# Nanobody substitutions at an interface with Rpo6

The target is the archaeal DNA-directed RNA polymerase subunit Rpo6.

Target sequence: MKIGPPWLTRFERARIIGIRALQISLGAPVLIQVSEELSDPITIAEKELELGLLPIIVVRWTPEGKIQEIPIKYLKLRPQL

Starting nanobody, numbered sequentially along the chain: QVQLQESGGGLVQAGGSLRLSCAASGNIFGIVATGWYRQAPGKERELVAGISSIGRTLYADSVKGRFTISRDNAKNTVYLQMNSLKPEDTAVYYCAVKKRLSPGSHSLKSYWGQGTQVTVSS

In silico complex, binder last:
Amino acid sequence: MKIGPPWLTRFERARIIGIRALQISLGAPVLIQVSEELSDPITIAEKELELGLLPIIVVRWTPEGKIQEIPIKYLKLRPQL
Amino acid sequence: QVQLQESGGGLVQAGGSLRLSCAASGNIFGIVATGWYRQAPGKERELVAGISSIGRTLYADSVKGRFTISRDNAKNTVYLQMNSLKPEDTAVYYCAVKKRLSPGSHSLKSYWGQGTQVTVSS
């Protein structure tokens, strides 16, 4: 990792969940089993992320314009409080 | 409930631009996402672009870099700016909103516009 910490930041996590929830809201197939209790797009997206099912690339940059694309598989998930 | 009025479609030459509008009226509380979809003759309807209530966006790969979705909250209107249009973009374009009907509901109801034709000639 050249830019930023070796884990997914809370801001990156929120963006990933928001975008995935939007995809689900708009008709994308879900990656987990849903039920009446697990049908909210945000909750589904959170579960998909925690289970490591999302094939996402995280983009980071500095104010100097340095850019790194990091597949999410190289980033640790920190517990959320 | 929610009524959607689409506008801005028409005939345009390849390389040209159009801006589609989707104005929402009625009971707009609980809208969590708005999407633009398109359906060409003999093809399945496909998502083109979407925007969440907090402003996150997504695009189909076929339109990235050419189309931009945006929202004007004062007008309850979602726009699709379509630039660098290609004949392959020819379709009926539909907007849809995804709405939570009550605070306790986990499911979303979809409300669709009537569709607006976009035709791109070579």
């Amino acid at each position: 990792m050249k830019i930023g910490p070796p884990w997914l930041t809370r801001f990156e996590r929120a963006r990933i969940i928001g975008i995935r929830a939007l995809q689900i809201s708009l008709g994308a197939p879900v990656l987990i089993q849903v039920s009446e209790e697990l049908s909210d797009p945000i909750t589904i997206a959170e579960k998909e992320l925690e289970l490591g099912l999302l094939p996402i690339i995280v983009v980071r940059w500095t104010p100097e314009g340095k850019i790194q694309e990091i597949p999410i598989k190289y980033l640790k998930l920190r517990p959320q409080l | 409930q929610v009524q959607l009025q689409e506008s801005g479609g028409g005939l345009v030459q390849a390389g040209g631009s159009l801006r589609l509008s989707c104005a929402a009226s009625g009971n707009i509380f609980g809208i969590v996402a708005t999407g633009w979809y398109r359906q060409a003759p003999g093809k399945e309807r496909e998502l083109v672009a979407g925007i969440s209530s907090i402003g996150r966006t997504l695009y189909a790969d076929s339109v990235k870099g050419r189309f931009t979705i945006s929202r004007d909250n004062a007008k309850n209107t979602v726009y699709l700016q379509m630039n660098s249009l290609k004949p392959e973009d020819t379709a009926v374009y539909y907007c849809a909103v995804k709405k939570r009907l009550s605070p306790g509901s986990h499911s979303l109801k979809s409300y669709w516009g009537q569709g607006t034709q976009v035709t791109v000639s070579s």

All structures and binding effects described here are computed predictions, and none is a measurement.

## The surface around target L22 and L26

Trial 1 makes three substitutions in the starting nanobody: G35L in CDR1, L58F in CDR2 and K98L in CDR3. G35 grazes target L26, L58 rests against target L22 and Q23, and K98 lies against L26. Predicted affinity is lower, so the starting design remains the parent sequence, the best so far and the basis for the next trial. The variant cannot be placed reliably on the target. Added bulk may crowd the interface, but no one substitution can be blamed.

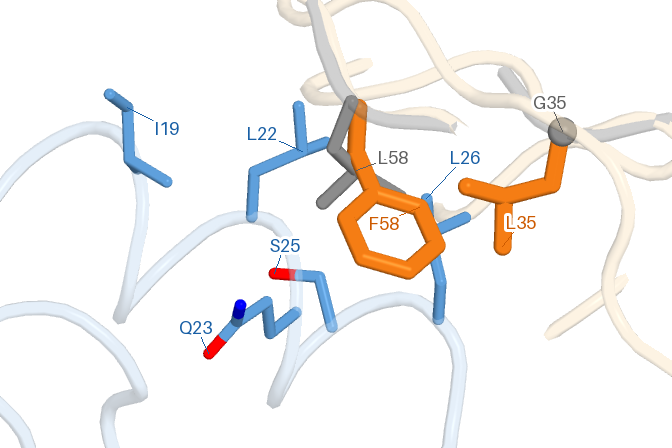
L58F and G35L are overlaid on the parent's pose near target L22, Q23 and L26, with old side chains in gray, new ones in orange and target residues in blue. Dashes in these pictures mark polar contacts in a single prediction; the discussion ignores those that don't recur across predictions.

Trial 2 tests K98Y alone, replacing the lysine that touches target L26. The substitution is expected to reduce affinity and is dropped. No dependable binding geometry emerges. Lysine's slender, flexible chain can offer a hydrophobic contact while turning its charge toward water, and a rigid ring may fit that space less well.

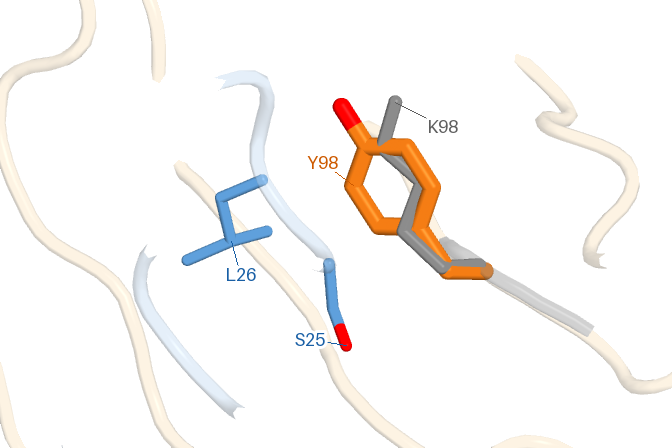
K98Y is overlaid on the parent's pose beside target S25 and L26.

Trial 3 introduces A33T in CDR1, where the alanine methyl group meets target L26. Predicted affinity falls, and alanine stays. The model leaves the new contacts uncertain, though threonine's branch and hydroxyl group could be awkward in a close, nonpolar fit.

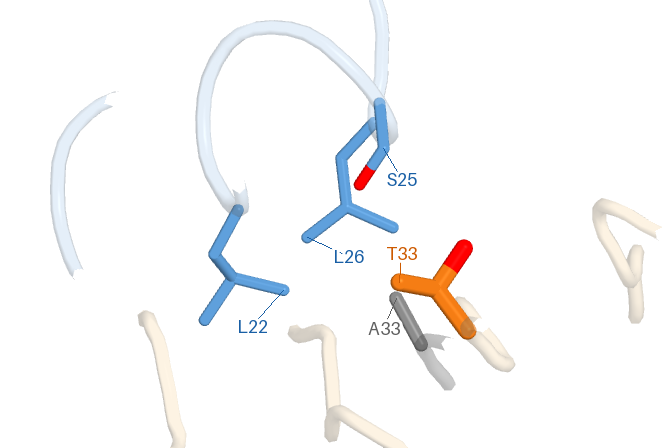
A33T is shown with target L22, S25 and L26.

In trial 4, G50L adds a side chain to a CDR2 glycine that only brushes target L22 and L26. This is expected to reduce affinity, and the parent sequence stands. The complex is too uncertain to read for contacts. What looks like an empty spot may be the room that the two target leucines need.

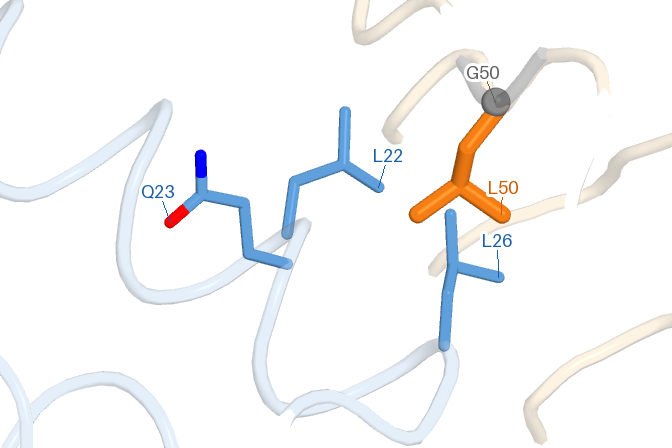
G50L is overlaid on the parent's pose near target L22, Q23 and L26.

## CDR2 along the target helix

Trial 5 combines A33S, G35H and R56Y. A33 touches target L26, and G35 lies at the edge of contact with it. In CDR2, R56 hydrogen-bonds to the backbone of target A14 and lies along R15, G18 and I19, bringing two positive charges close together. Predicted affinity is lower, and the set is discarded. No trustworthy arrangement is found. The polar groups introduced near L26 could be responsible, but their effect cannot be separated from the tyrosine's.

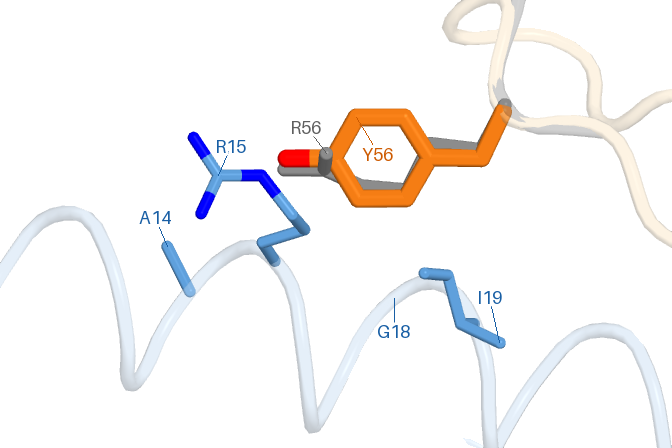
R56Y is overlaid on the parent's pose beside target A14, R15, G18 and I19.

Trial 6 makes R56F alone, replacing the same arginine that bonds to target A14 and neighbors target R15. The substitution is expected to enhance affinity and enters the parent sequence. F56 loses the hydrogen bond but keeps the contacts with R15, G18 and I19. Relief of charge repulsion probably helps, and a flat ring suits the exposed helix surface at a glycine flanked by an isoleucine. The previous trial's loss may therefore owe more to its CDR1 changes, although tyrosine is untested alone.

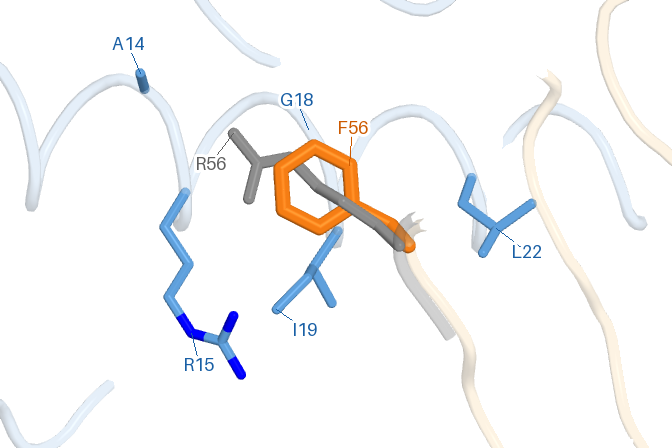
R56F is shown with target A14, R15, G18, I19 and L22.

Trial 7 brings together G35Q, S52V and L58D. G35 skims target L26, S52 in CDR2 touches target L22, and L58 now spans L22, Q23 and L26. Predicted affinity is much lower, and none of the three is kept. The nanobody's position becomes uncertain. A charge beside the target leucines and extra bulk at two small positions are both plausible causes.

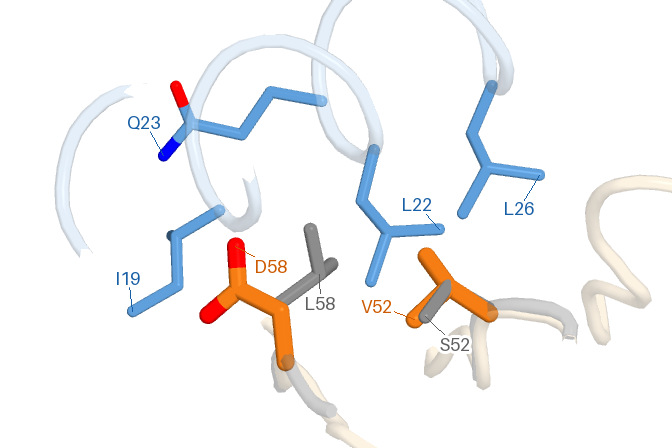
L58D and S52V are overlaid on the parent's pose near target I19, L22, Q23 and L26.

## CDR3 by the target loop and helix

Trial 8 is H106G in CDR3. The histidine, which began with a backbone hydrogen bond to target S39, rests against target D40 in the current parent sequence. Predicted affinity is higher, and G106 is carried forward. The glycine makes only glancing contact with target S39, D40 and P41, while binder L58 loses its contact with L26. These contacts do not explain the gain, though a more flexible CDR3 might settle more easily against the target loop.

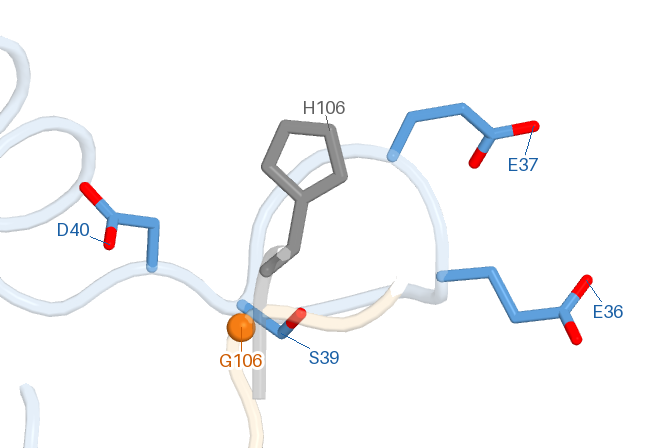
H106G is shown with target E36, E37, S39 and D40.

Trial 9 tries K98W at the lysine that now meets both target S25 and L26. This is expected to reduce affinity sharply, so lysine remains. W98 still touches L26 but loses S25, and binder L58 regains contact with L26. Together with K98Y, the result suggests that a large ring suits this spot less well than a flexible chain, although the lost charge may also matter.

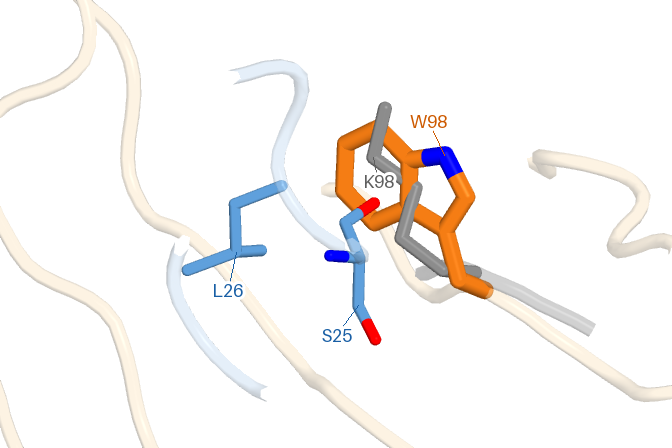
K98W is shown with target S25 and L26.

## CDR2 beside target L22 and Q23

In trial 10, S52N replaces the serine that sits against target L22. Predicted affinity drops, and the parent sequence is unchanged. N52 only grazes target G18 and L22. The larger amide apparently cannot reproduce serine's close fit, and it gains no hydrogen bond to the target in return.

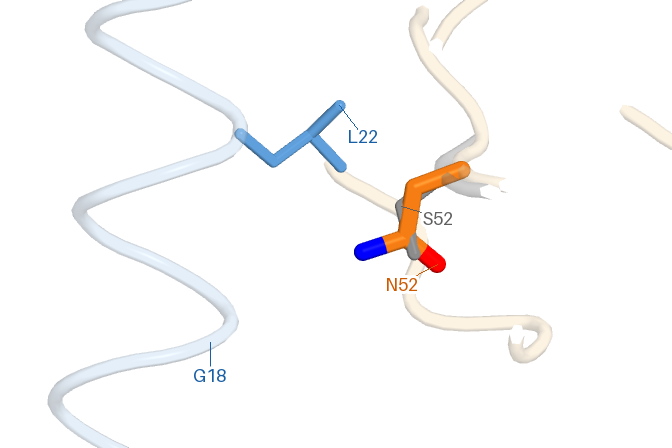
S52N is shown with target G18 and L22.

Trial 11 makes G50Y at the glycine lying just within reach of target L22 and L26. Predicted affinity is far lower, and glycine is retained. The model settles on no credible complex. As with leucine here, the likely problem is a side chain occupying space needed by the target helix.

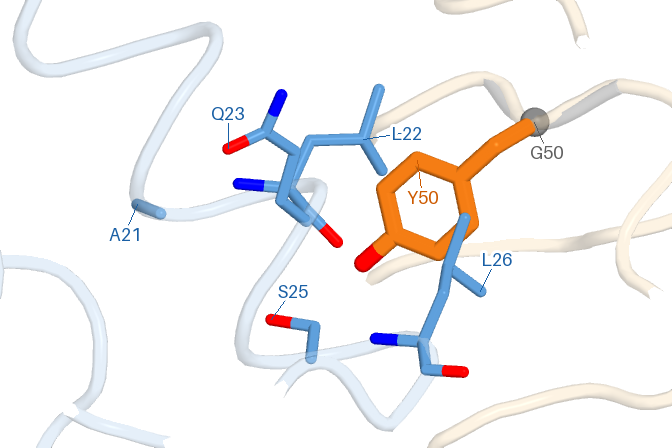
G50Y is overlaid on the parent's pose near target A21, L22, Q23, S25 and L26.

Trial 12 isolates L58D, replacing the leucine that covers target L22 and Q23. The substitution is expected to reduce affinity and is not adopted. D58 stays against Q23 and forms a hydrogen bond with it, but no longer contacts L22. The new bond probably fails to repay the lost hydrophobic contact and the cost of drawing a carboxylate out of water.

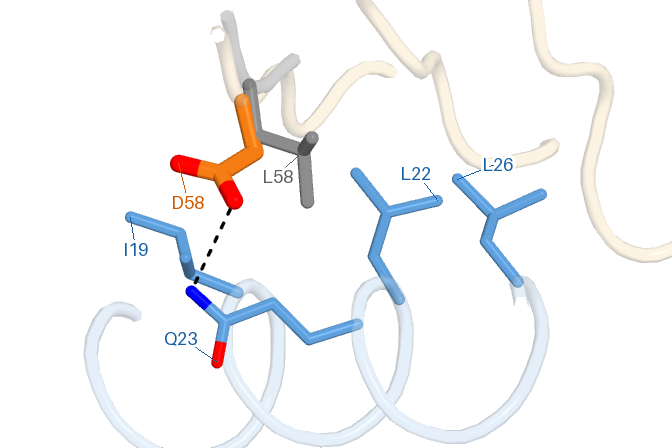
L58D is shown with target I19, L22, Q23 and L26.

Trial 13 joins L58I with two CDR3 substitutions, L101V and S107R. L58 contacts target L22 and Q23, L101 has no consistent target contact, and S107 lightly touches target S39. Predicted affinity rises, and all three pass into the parent sequence. I58 preserves the contacts with L22 and Q23, V101 still has no regular partner, and R107 brushes target E36 and S39. Isoleucine may fit the helix better, or arginine may benefit from the acidic loop, though no salt bridge appears. The gain belongs to the set as a whole.

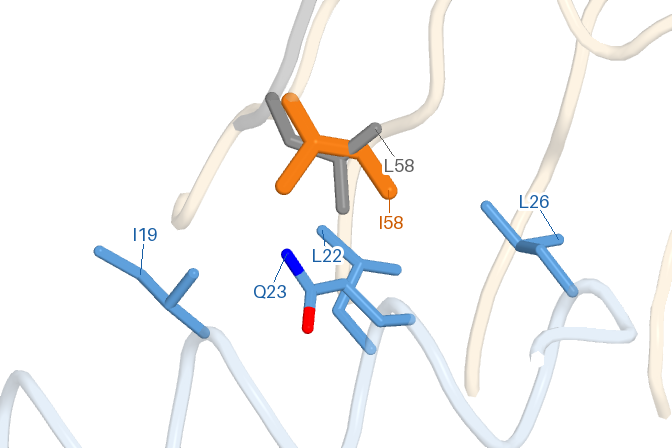
L58I is shown with target I19, L22, Q23 and L26.

## Around the target leucines and D40

Trial 14 combines G35A, S52E and K98L. G35 is marginally in contact with target L26, S52 meets target L22, and K98 lies against target S25 and L26. Together they are expected to reduce affinity greatly, and they are set aside. No reliable binding mode is obtained. Glutamate beside L22 may be costly, as may the loss of lysine, but the trial does not distinguish these from the added methyl group at position 35.

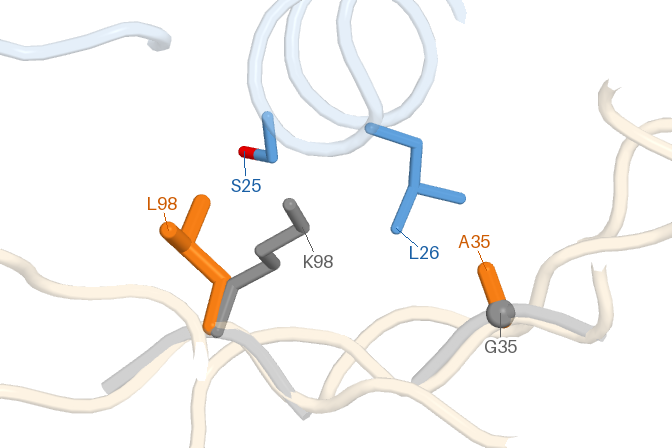
K98L and G35A are overlaid on the parent's pose near target S25 and L26.

Trial 15 makes R100F in CDR3, where the arginine forms a salt bridge with target D40. Predicted affinity falls steeply, so R100 stays. The variant's placement is uncertain, but phenylalanine cannot pair with a carboxylate, and the missing salt bridge is the likely cause. The same exchange is favorable at position 56, where arginine faces a like charge instead of an opposite one.

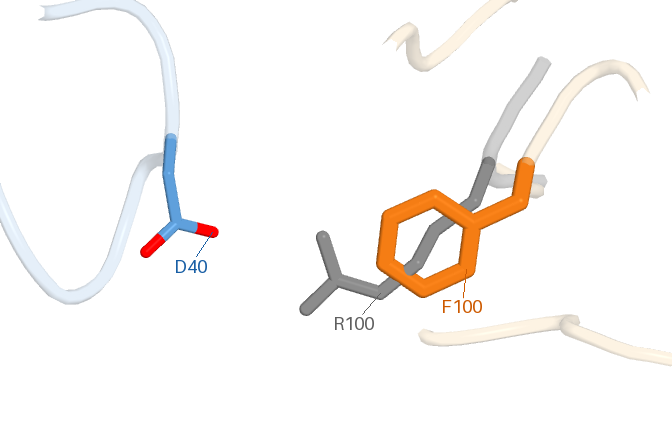
R100F is shown with target D40.

Trial 16 introduces G50I at the glycine that skirts target L22 and L26. Predicted affinity is much lower, and the parent sequence holds. Again there is no convincing model of the complex. Leucine, tyrosine and isoleucine each lose ground here on their own, which points to a shortage of room whatever the shape of the bulky side chain.

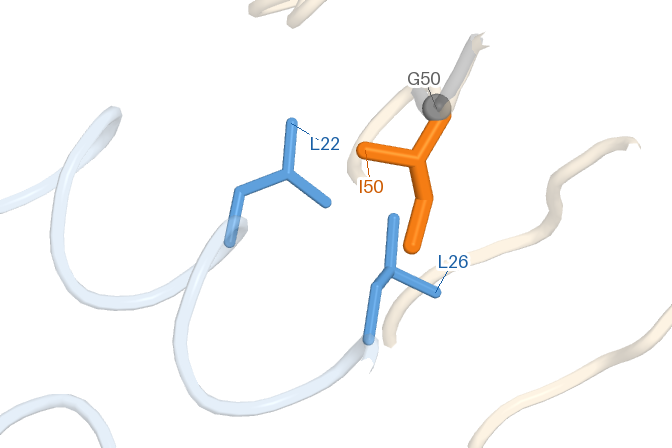
G50I is overlaid on the parent's pose beside target L22 and L26.

Trial 17 makes G35L, T57F and R100A. G35 grazes target L26, T57 in CDR2 brushes target L22, and R100 pairs with target D40. The combination is expected to reduce affinity substantially and is not carried forward. Its contacts cannot be assigned with confidence. Losing the salt bridge would be consistent with R100F, though the two enlarged side chains may contribute.

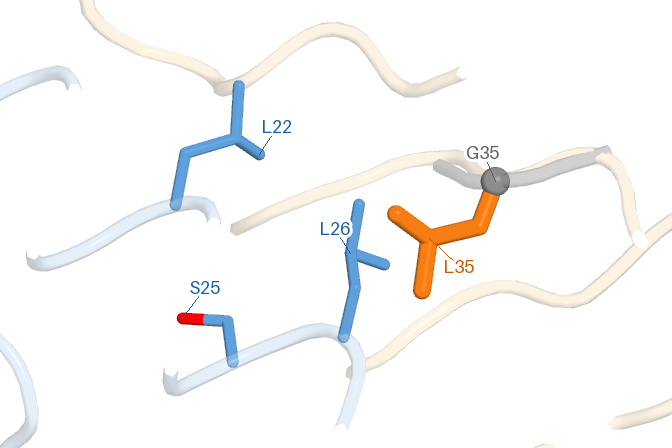
G35L is overlaid on the parent's pose near target L22, S25 and L26.

## The resulting interface

The best design comes from trial 13 and carries R56F, L58I, L101V, H106G and S107R. Its predicted affinity is far higher than that of the starting nanobody, and its interface is modelled with moderate confidence.

Final nanobody sequence: QVQLQESGGGLVQAGGSLRLSCAASGNIFGIVATGWYRQAPGKERELVAGISSIGFTIYADSVKGRFTISRDNAKNTVYLQMNSLKPEDTAVYYCAVKKRVSPGSGRLKSYWGQGTQVTVSS

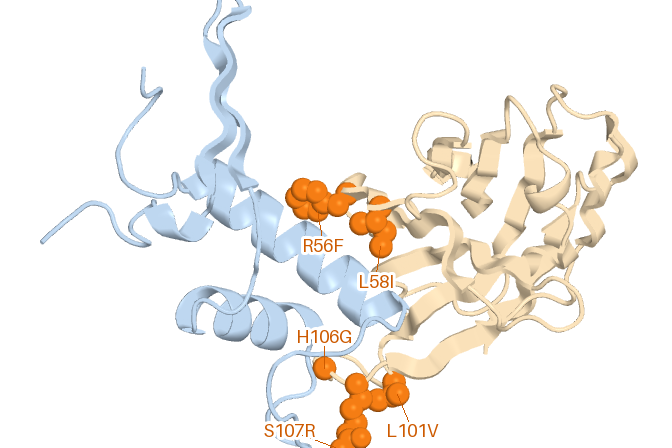
The whole final complex shows the target in pale blue and the nanobody in pale orange, with side chains that differ from the start as orange spheres.

The predictions favor a binder that fits closely around target L22 and L26. Binder A33, L47 and K98 meet L26, Y37 hydrogen-bonds to its backbone, and S52 touches L22. L108 contacts target S25 and P41. The framework residues Y37 and L47, like L108, are never varied, so their roles rest on the modelled contacts alone.

Along the helix, the models prefer phenylalanine to arginine at binder position 56, against target R15, G18 and I19, and an aliphatic side chain at 58, against L22 and Q23. In CDR3, they favor arginine at 100 to pair with target D40, flexible lysine at 98, and glycine over histidine at 106. I58, V101 and R107 are supported only as a group.

Small residues are preferred near the target leucines: alanine at 33, glycine at 50 and serine at 52. Glycine is also the cautious choice at 35, where every replacement comes in a combination with lower predicted affinity. The predictions argue against bulk at these small positions, large rings at 98, a positive charge beside target R15, trading the L22 contact for a hydrogen bond, and giving up the salt bridge to D40.